Student: The target is a carboxymuconolactone decarboxylase-like domain-containing protein: MQPGAPAGDTPPPQPPWLSVIEHRDPQFADSYLAMRERILKDGAIPAKYKLLIGMVTDAIAAHPDGVRTLADNARAAGATEPEVTEAVEVGYLYGGTAALVMGANAFGG

The starting antibody Fv, numbered sequentially along each chain, is: VH: QVQLKESGPGLVAPSQSLSITCTVSGFSLKYYLVNWVRQPPGKGLEWLGMINAVGSTDYNSALKSRLSISKDNSKSQVFLKMNSLHTDDTARYYCAREQQNALKYWGQGTTLTVSS VL: DIQMTQSPASLSASVGETVTITCRASGNLYRGLAWYQQKQGKSPQLLVYYASRLADGVPSRFSGSGSGTQYSLKINSLQPEDFGSYYCQHAADPPRTFGGGTKLEIK

Tutor: All structures and outcomes here come from computed predictions, not from measurements.

Student: The first variant combines VH V54F and VL R53N. V54 rests against target D42, and R53 hydrogen-bonds to the backbone of target G108. Is it predicted to bind worse than the start?

Tutor: No, far better, and it becomes the baseline. The pose shifts: F54 meets target K41, A47, L51 and A77, while N53 grazes target F107. VH S56 gains a hydrogen bond to target D42, and VH N101 one to the target's A79 backbone, though VH K30 loses its salt bridge to target E37. Neither mutation can take sole credit.

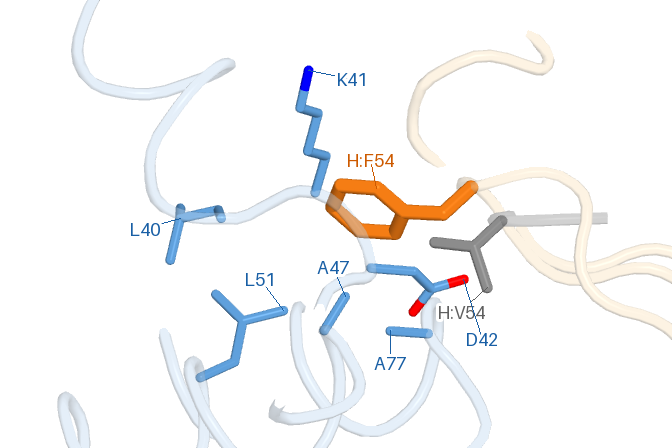
VH V54F near target K41, A47, L51 and A77, with the old side chain gray, the new orange and the target blue. The close-ups each come from a single predicted structure, whose polar contacts are dashed; the text goes by what most predictions agree on, which may be fewer bonds.

Student: VH E98 only brushes target R75. True or false: E98Q is expected to outperform the baseline.

Tutor: True, and it is kept. Q98 hydrogen-bonds to the R75 backbone. The likely advantage is that an amide can donate a hydrogen bond, which a carboxylate cannot.

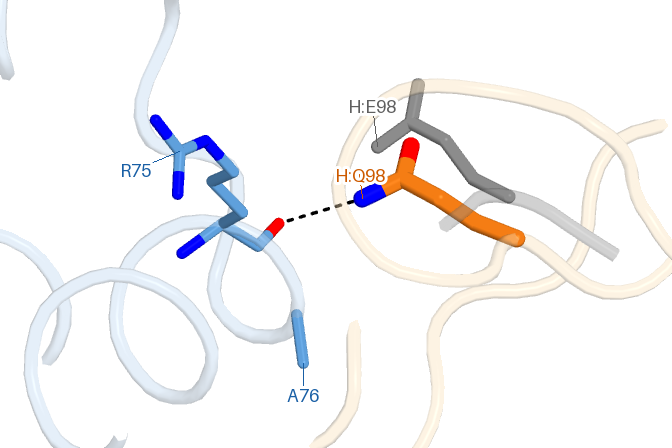
VH E98Q beside target R75 and A76.

Student: VH N52 hydrogen-bonds to the backbone of target A77, and VL G32 skims target E81. Is predicted binding diminished with VH N52H plus VL G32Y?

Tutor: Yes, greatly, so both are dropped. No reliable pose emerges. Either larger side chain might crowd the interface, but their effects cannot be separated.

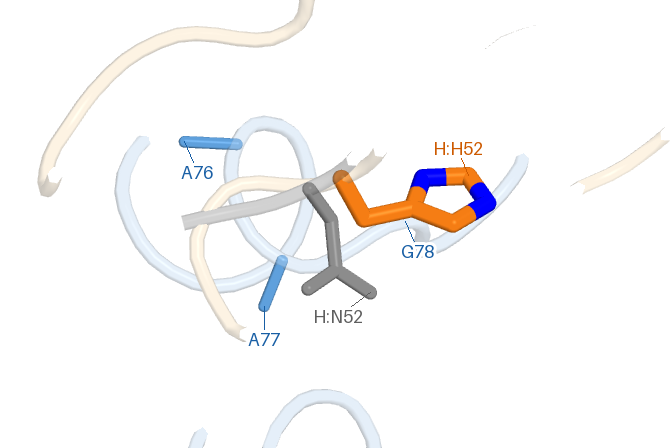
VH N52H beside target A76, A77 and G78.

Student: VL Y30 lies against target E81, P82 and T85. Is Y30K modelled as a worse binder than the baseline?

Tutor: Yes, far worse, and tyrosine stays. The complex is too uncertain to read contacts from. Perhaps a charged lysine covers the patch around P82 poorly, despite the acid nearby.

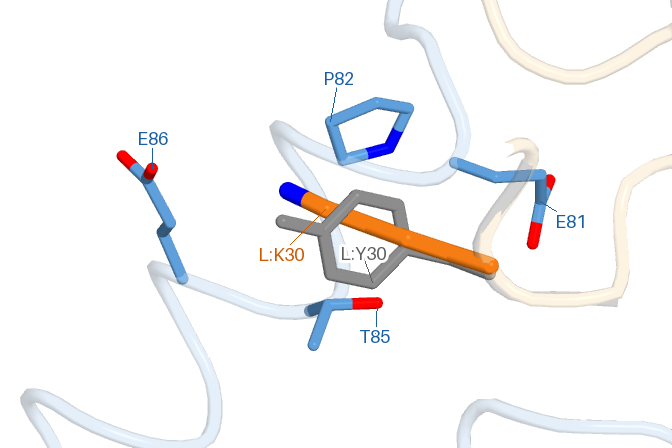
VL Y30K laid onto the earlier pose, near target E81, P82 and T85.

Student: VH F54 contacts target K41, A47, L51 and A77. True or false: reverting it with F54V would beat the baseline in predicted binding.

Tutor: False, the two roughly tie, and F54 remains. Valine keeps only A47, so the ring's extra contacts seem to add little. The earlier gain may owe more to VL R53N or the shifted pose.

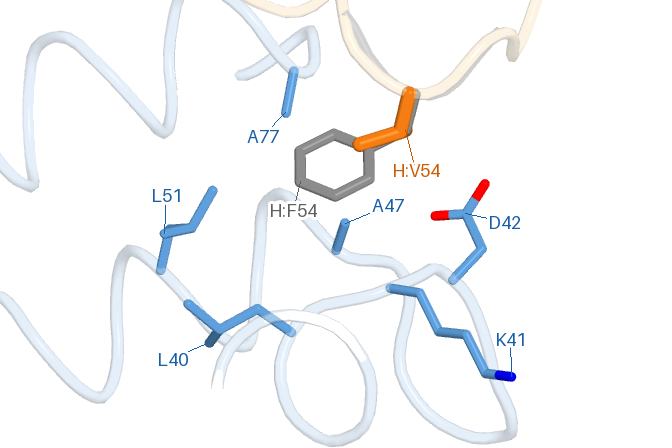
VH F54V near target K41, A47, L51 and A77.

Student: VH L33 sits on target A76, and VH S56 hydrogen-bonds to target D42. Do L33W and S56Y together diminish computed binding?

Tutor: Yes, sharply, and the baseline stands. The antibody cannot be placed with confidence. Bulky rings may not fit here, though either mutation could be responsible.

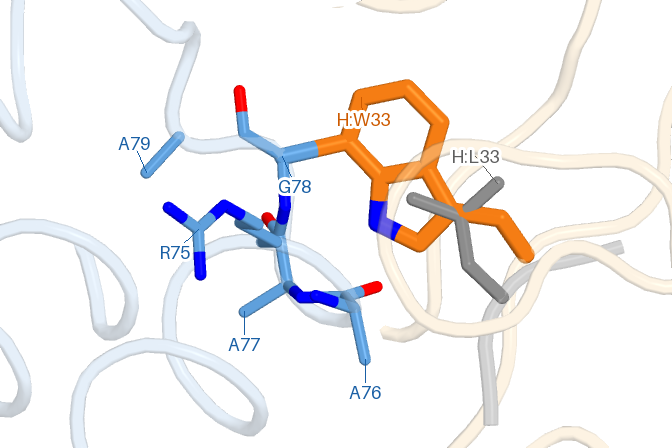
VH L33W beside target R75 through A79.

Student: VH Q100, in CDR-H3, lightly touches target R68, D72 and R75. Is Q100K predicted to bind worse?

Tutor: No, better, making it the new baseline. K100 forms a salt bridge with target D72 and hydrogen-bonds to the backbone of target G108. Its reach and positive charge probably turn a loose approach into specific pairing.

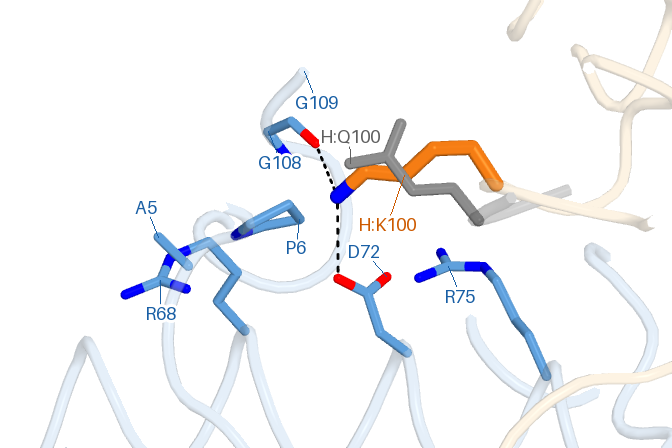
VH Q100K among target R68, D72, R75 and G108.

Student: VL Y30 now rests on target P82 and T85. True or false: Y30M is expected to outperform the baseline.

Tutor: False, they are about level, so Y30 stays. Methionine covers the same residues. Set beside the lysine result, this suggests that uncharged packing matters more than aromaticity.

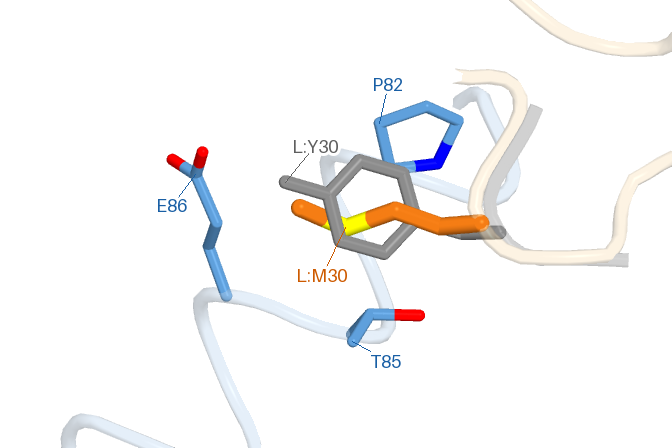
VL Y30M beside target P82, T85 and E86.

Student: VH S56 still hydrogen-bonds to target D42. Is modelled binding diminished by S56E?

Tutor: Yes, severely, so serine is retained. The hydrogen bond gives way to a negative charge beside D42, making repulsion the likely cause. Elsewhere, VH F54 loses target L51 and VH Y31 picks up target P12.

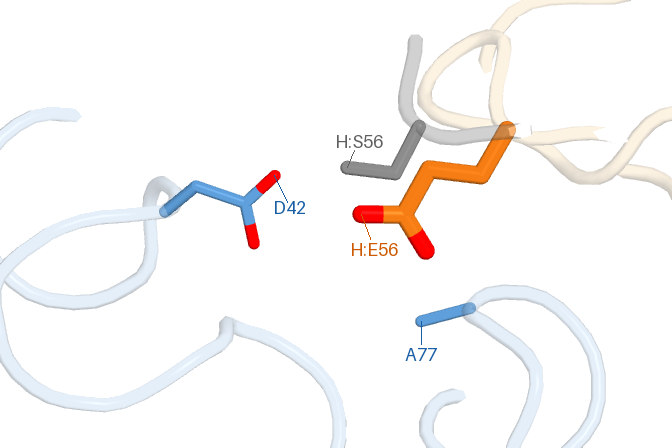
VH S56E near target D42 and A77.

Student: VL Y50 lies against target R75, E81 and F107, hydrogen-bonding to R75, while VL P95 has no lasting target contact. Is Y50F with P95V predicted to bind worse?

Tutor: No, better, and both join the baseline. F50 keeps the packing without the hydrogen bond, and V95 still makes no steady contact. VL R96 gains a hydrogen bond to the backbone of target G78, while VH N101 loses packing against target E81. Replacing proline may let CDR-L3 settle differently, but neither mutation is tested alone.

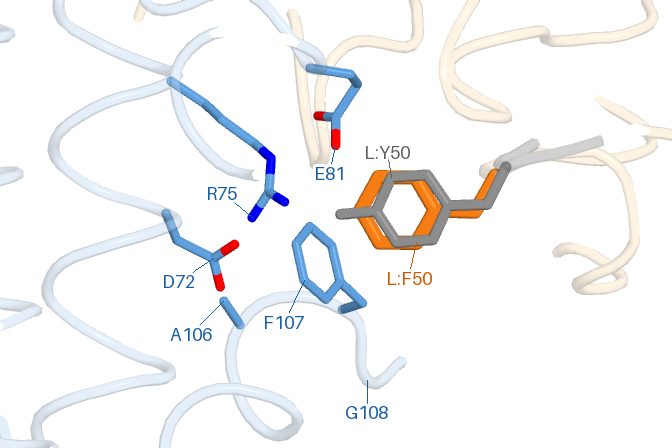
VL Y50F near target R75, E81 and F107.

Student: In CDR-H1, VH Y31 touches target P12 and VH Y32 touches target P13. True or false: Y31R with Y32F would improve computed binding.

Tutor: False, it is about a tie, and neither is kept. R31 packs against P13 and hydrogen-bonds to its backbone, but approaches the like charge of target R36. F32 merely grazes target A76. Gains and losses may cancel.

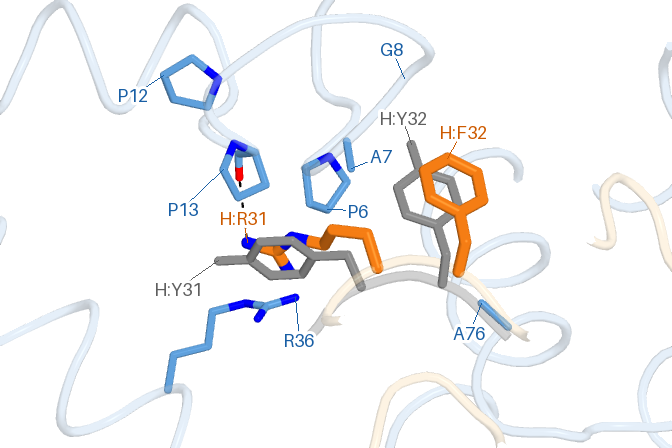
VH Y31R and Y32F near target P12, P13, R36 and A76.

Student: VH N101 leans on target R75 and hydrogen-bonds to the target's E81 and A79 backbone. Is predicted binding diminished by N101W?

Tutor: Yes, diminished, so asparagine stays. Tryptophan packs against R75 and E81 but makes neither hydrogen bond. VH K30's salt bridge to target E37, present again in the baseline, also goes, as does VL F50's packing against E81. Bulk seems a poor substitute for these polar contacts.

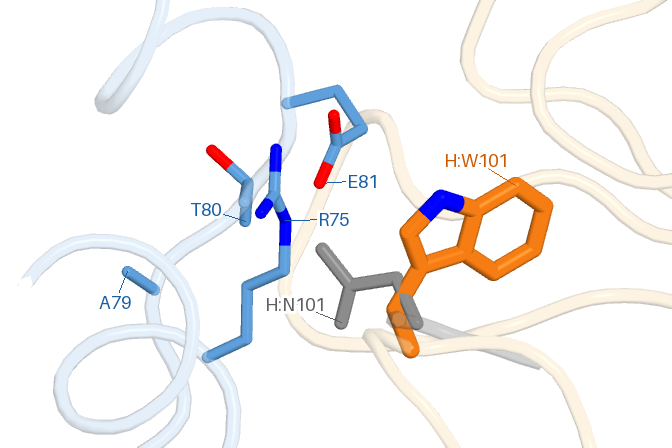
VH N101W beside target R75, A79 and E81.

Student: VH K100 pairs with target D72 and touches target G108 and G109, while VL F50 covers target R75, E81 and F107. Is K100G with F50Y expected to bind worse?

Tutor: Yes, worse, and both are discarded. Each position keeps only glancing contacts, and VH N101 loses its bond to the target's A79 backbone. The missing salt bridge is a plausible cause, though the tyrosine may contribute.

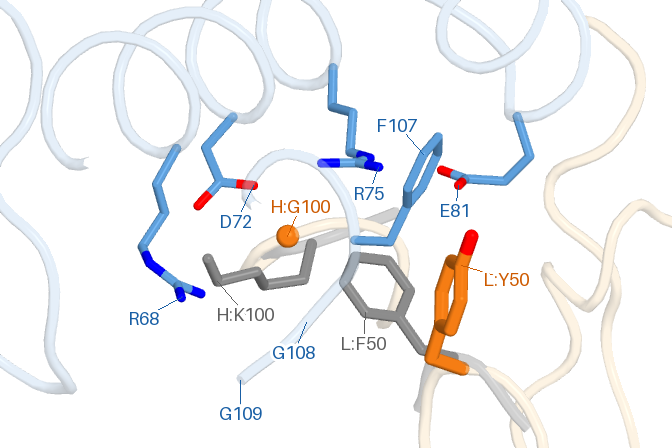
VL F50Y and VH K100G near target D72, R75, E81 and F107.

Student: VH N52 bonds to the backbone of target A77, and VL D93 just reaches target T80. True or false: N52I with D93H would outperform the baseline in the predictions.

Tutor: False, it would underperform, so the baseline holds. I52 still touches A77, but its side chain cannot hydrogen-bond, and H93 remains marginal. VH F54 also loses target L40, K41 and L51. The lost hydrogen bond may matter, but this pair cannot establish that.

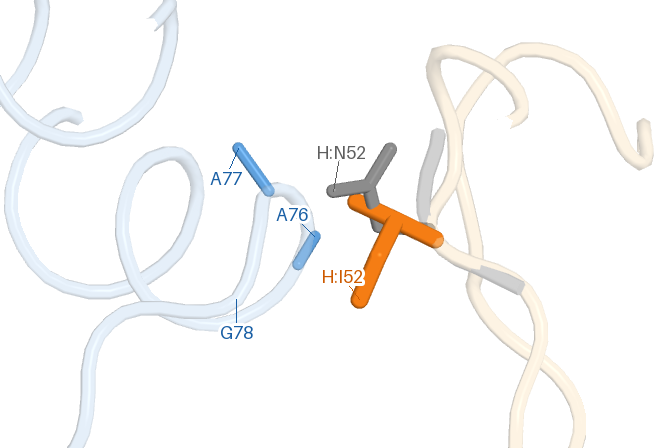
VH N52I beside target A76, A77 and G78.

Student: VH G26 skims target T10, and VH Y32 rests on target P13. Is modelled binding diminished by G26H with Y32F?

Tutor: No, it is about the same, and neither is adopted. H26 brushes target A5, D9 and T10, while F32 trades P13 for a faint touch on target A76. These contacts probably contribute little.

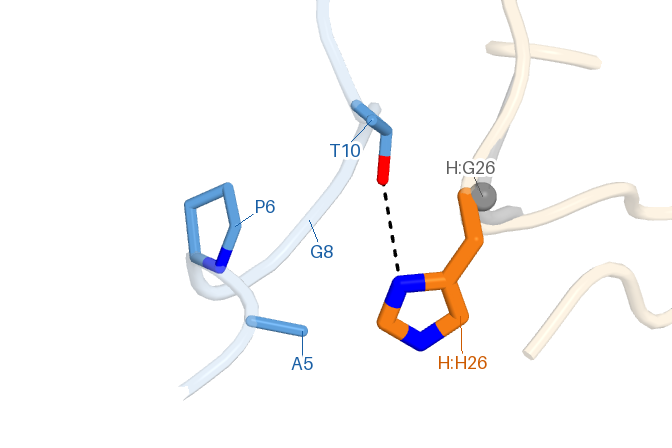
VH G26H near target A5, P6, G8 and T10.

Student: Which design is best overall?

Tutor: The one carrying VH V54F, E98Q and Q100K with VL Y50F, R53N and P95V. It has a confidently modelled interface and is predicted to bind far better than the start: VH: QVQLKESGPGLVAPSQSLSITCTVSGFSLKYYLVNWVRQPPGKGLEWLGMINAFGSTDYNSALKSRLSISKDNSKSQVFLKMNSLHTDDTARYYCARQQKNALKYWGQGTTLTVSS VL: DIQMTQSPASLSASVGETVTITCRASGNLYRGLAWYQQKQGKSPQLLVYFASNLADGVPSRFSGSGSGTQYSLKINSLQPEDFGSYYCQHAADPVRTFGGGTKLEIK

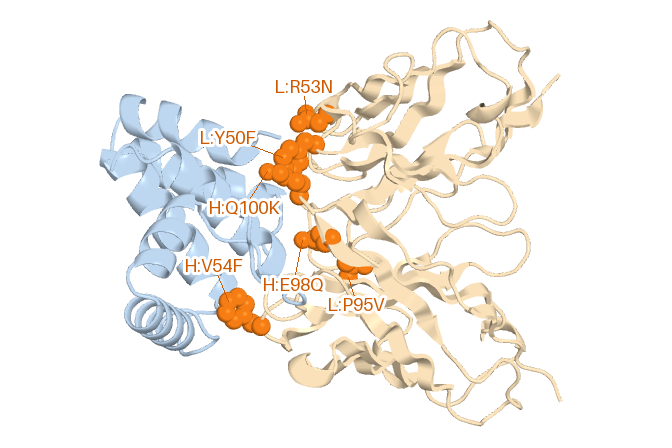
The final complex, with the target pale blue, the binder pale orange and side chains that differ from the start as orange spheres.

Student: What does this target want from a binder?

Tutor: The predictions favor well-matched polar contacts along target D72 to E81. In VH, that means a positive charge at 100 for target D72, and amides at 98, 101 and probably 52 for the target's backbone. They also favor a small hydrogen-bonding side chain at VH 56, uncharged packing at VL 30, and perhaps phenylalanine at VL 50. VH 54 accepts valine or phenylalanine, and VH 26, 31 and 32 tolerate the changes tried. VL N53 and V95 belong to favorable pairs, with their own shares unresolved.

The predictions disfavor an acid beside target D42, lysine at VL 30 and tryptophan at VH 101. Paired mutations also suggest caution with large rings at VH 33, 52 and 56 and at VL 32.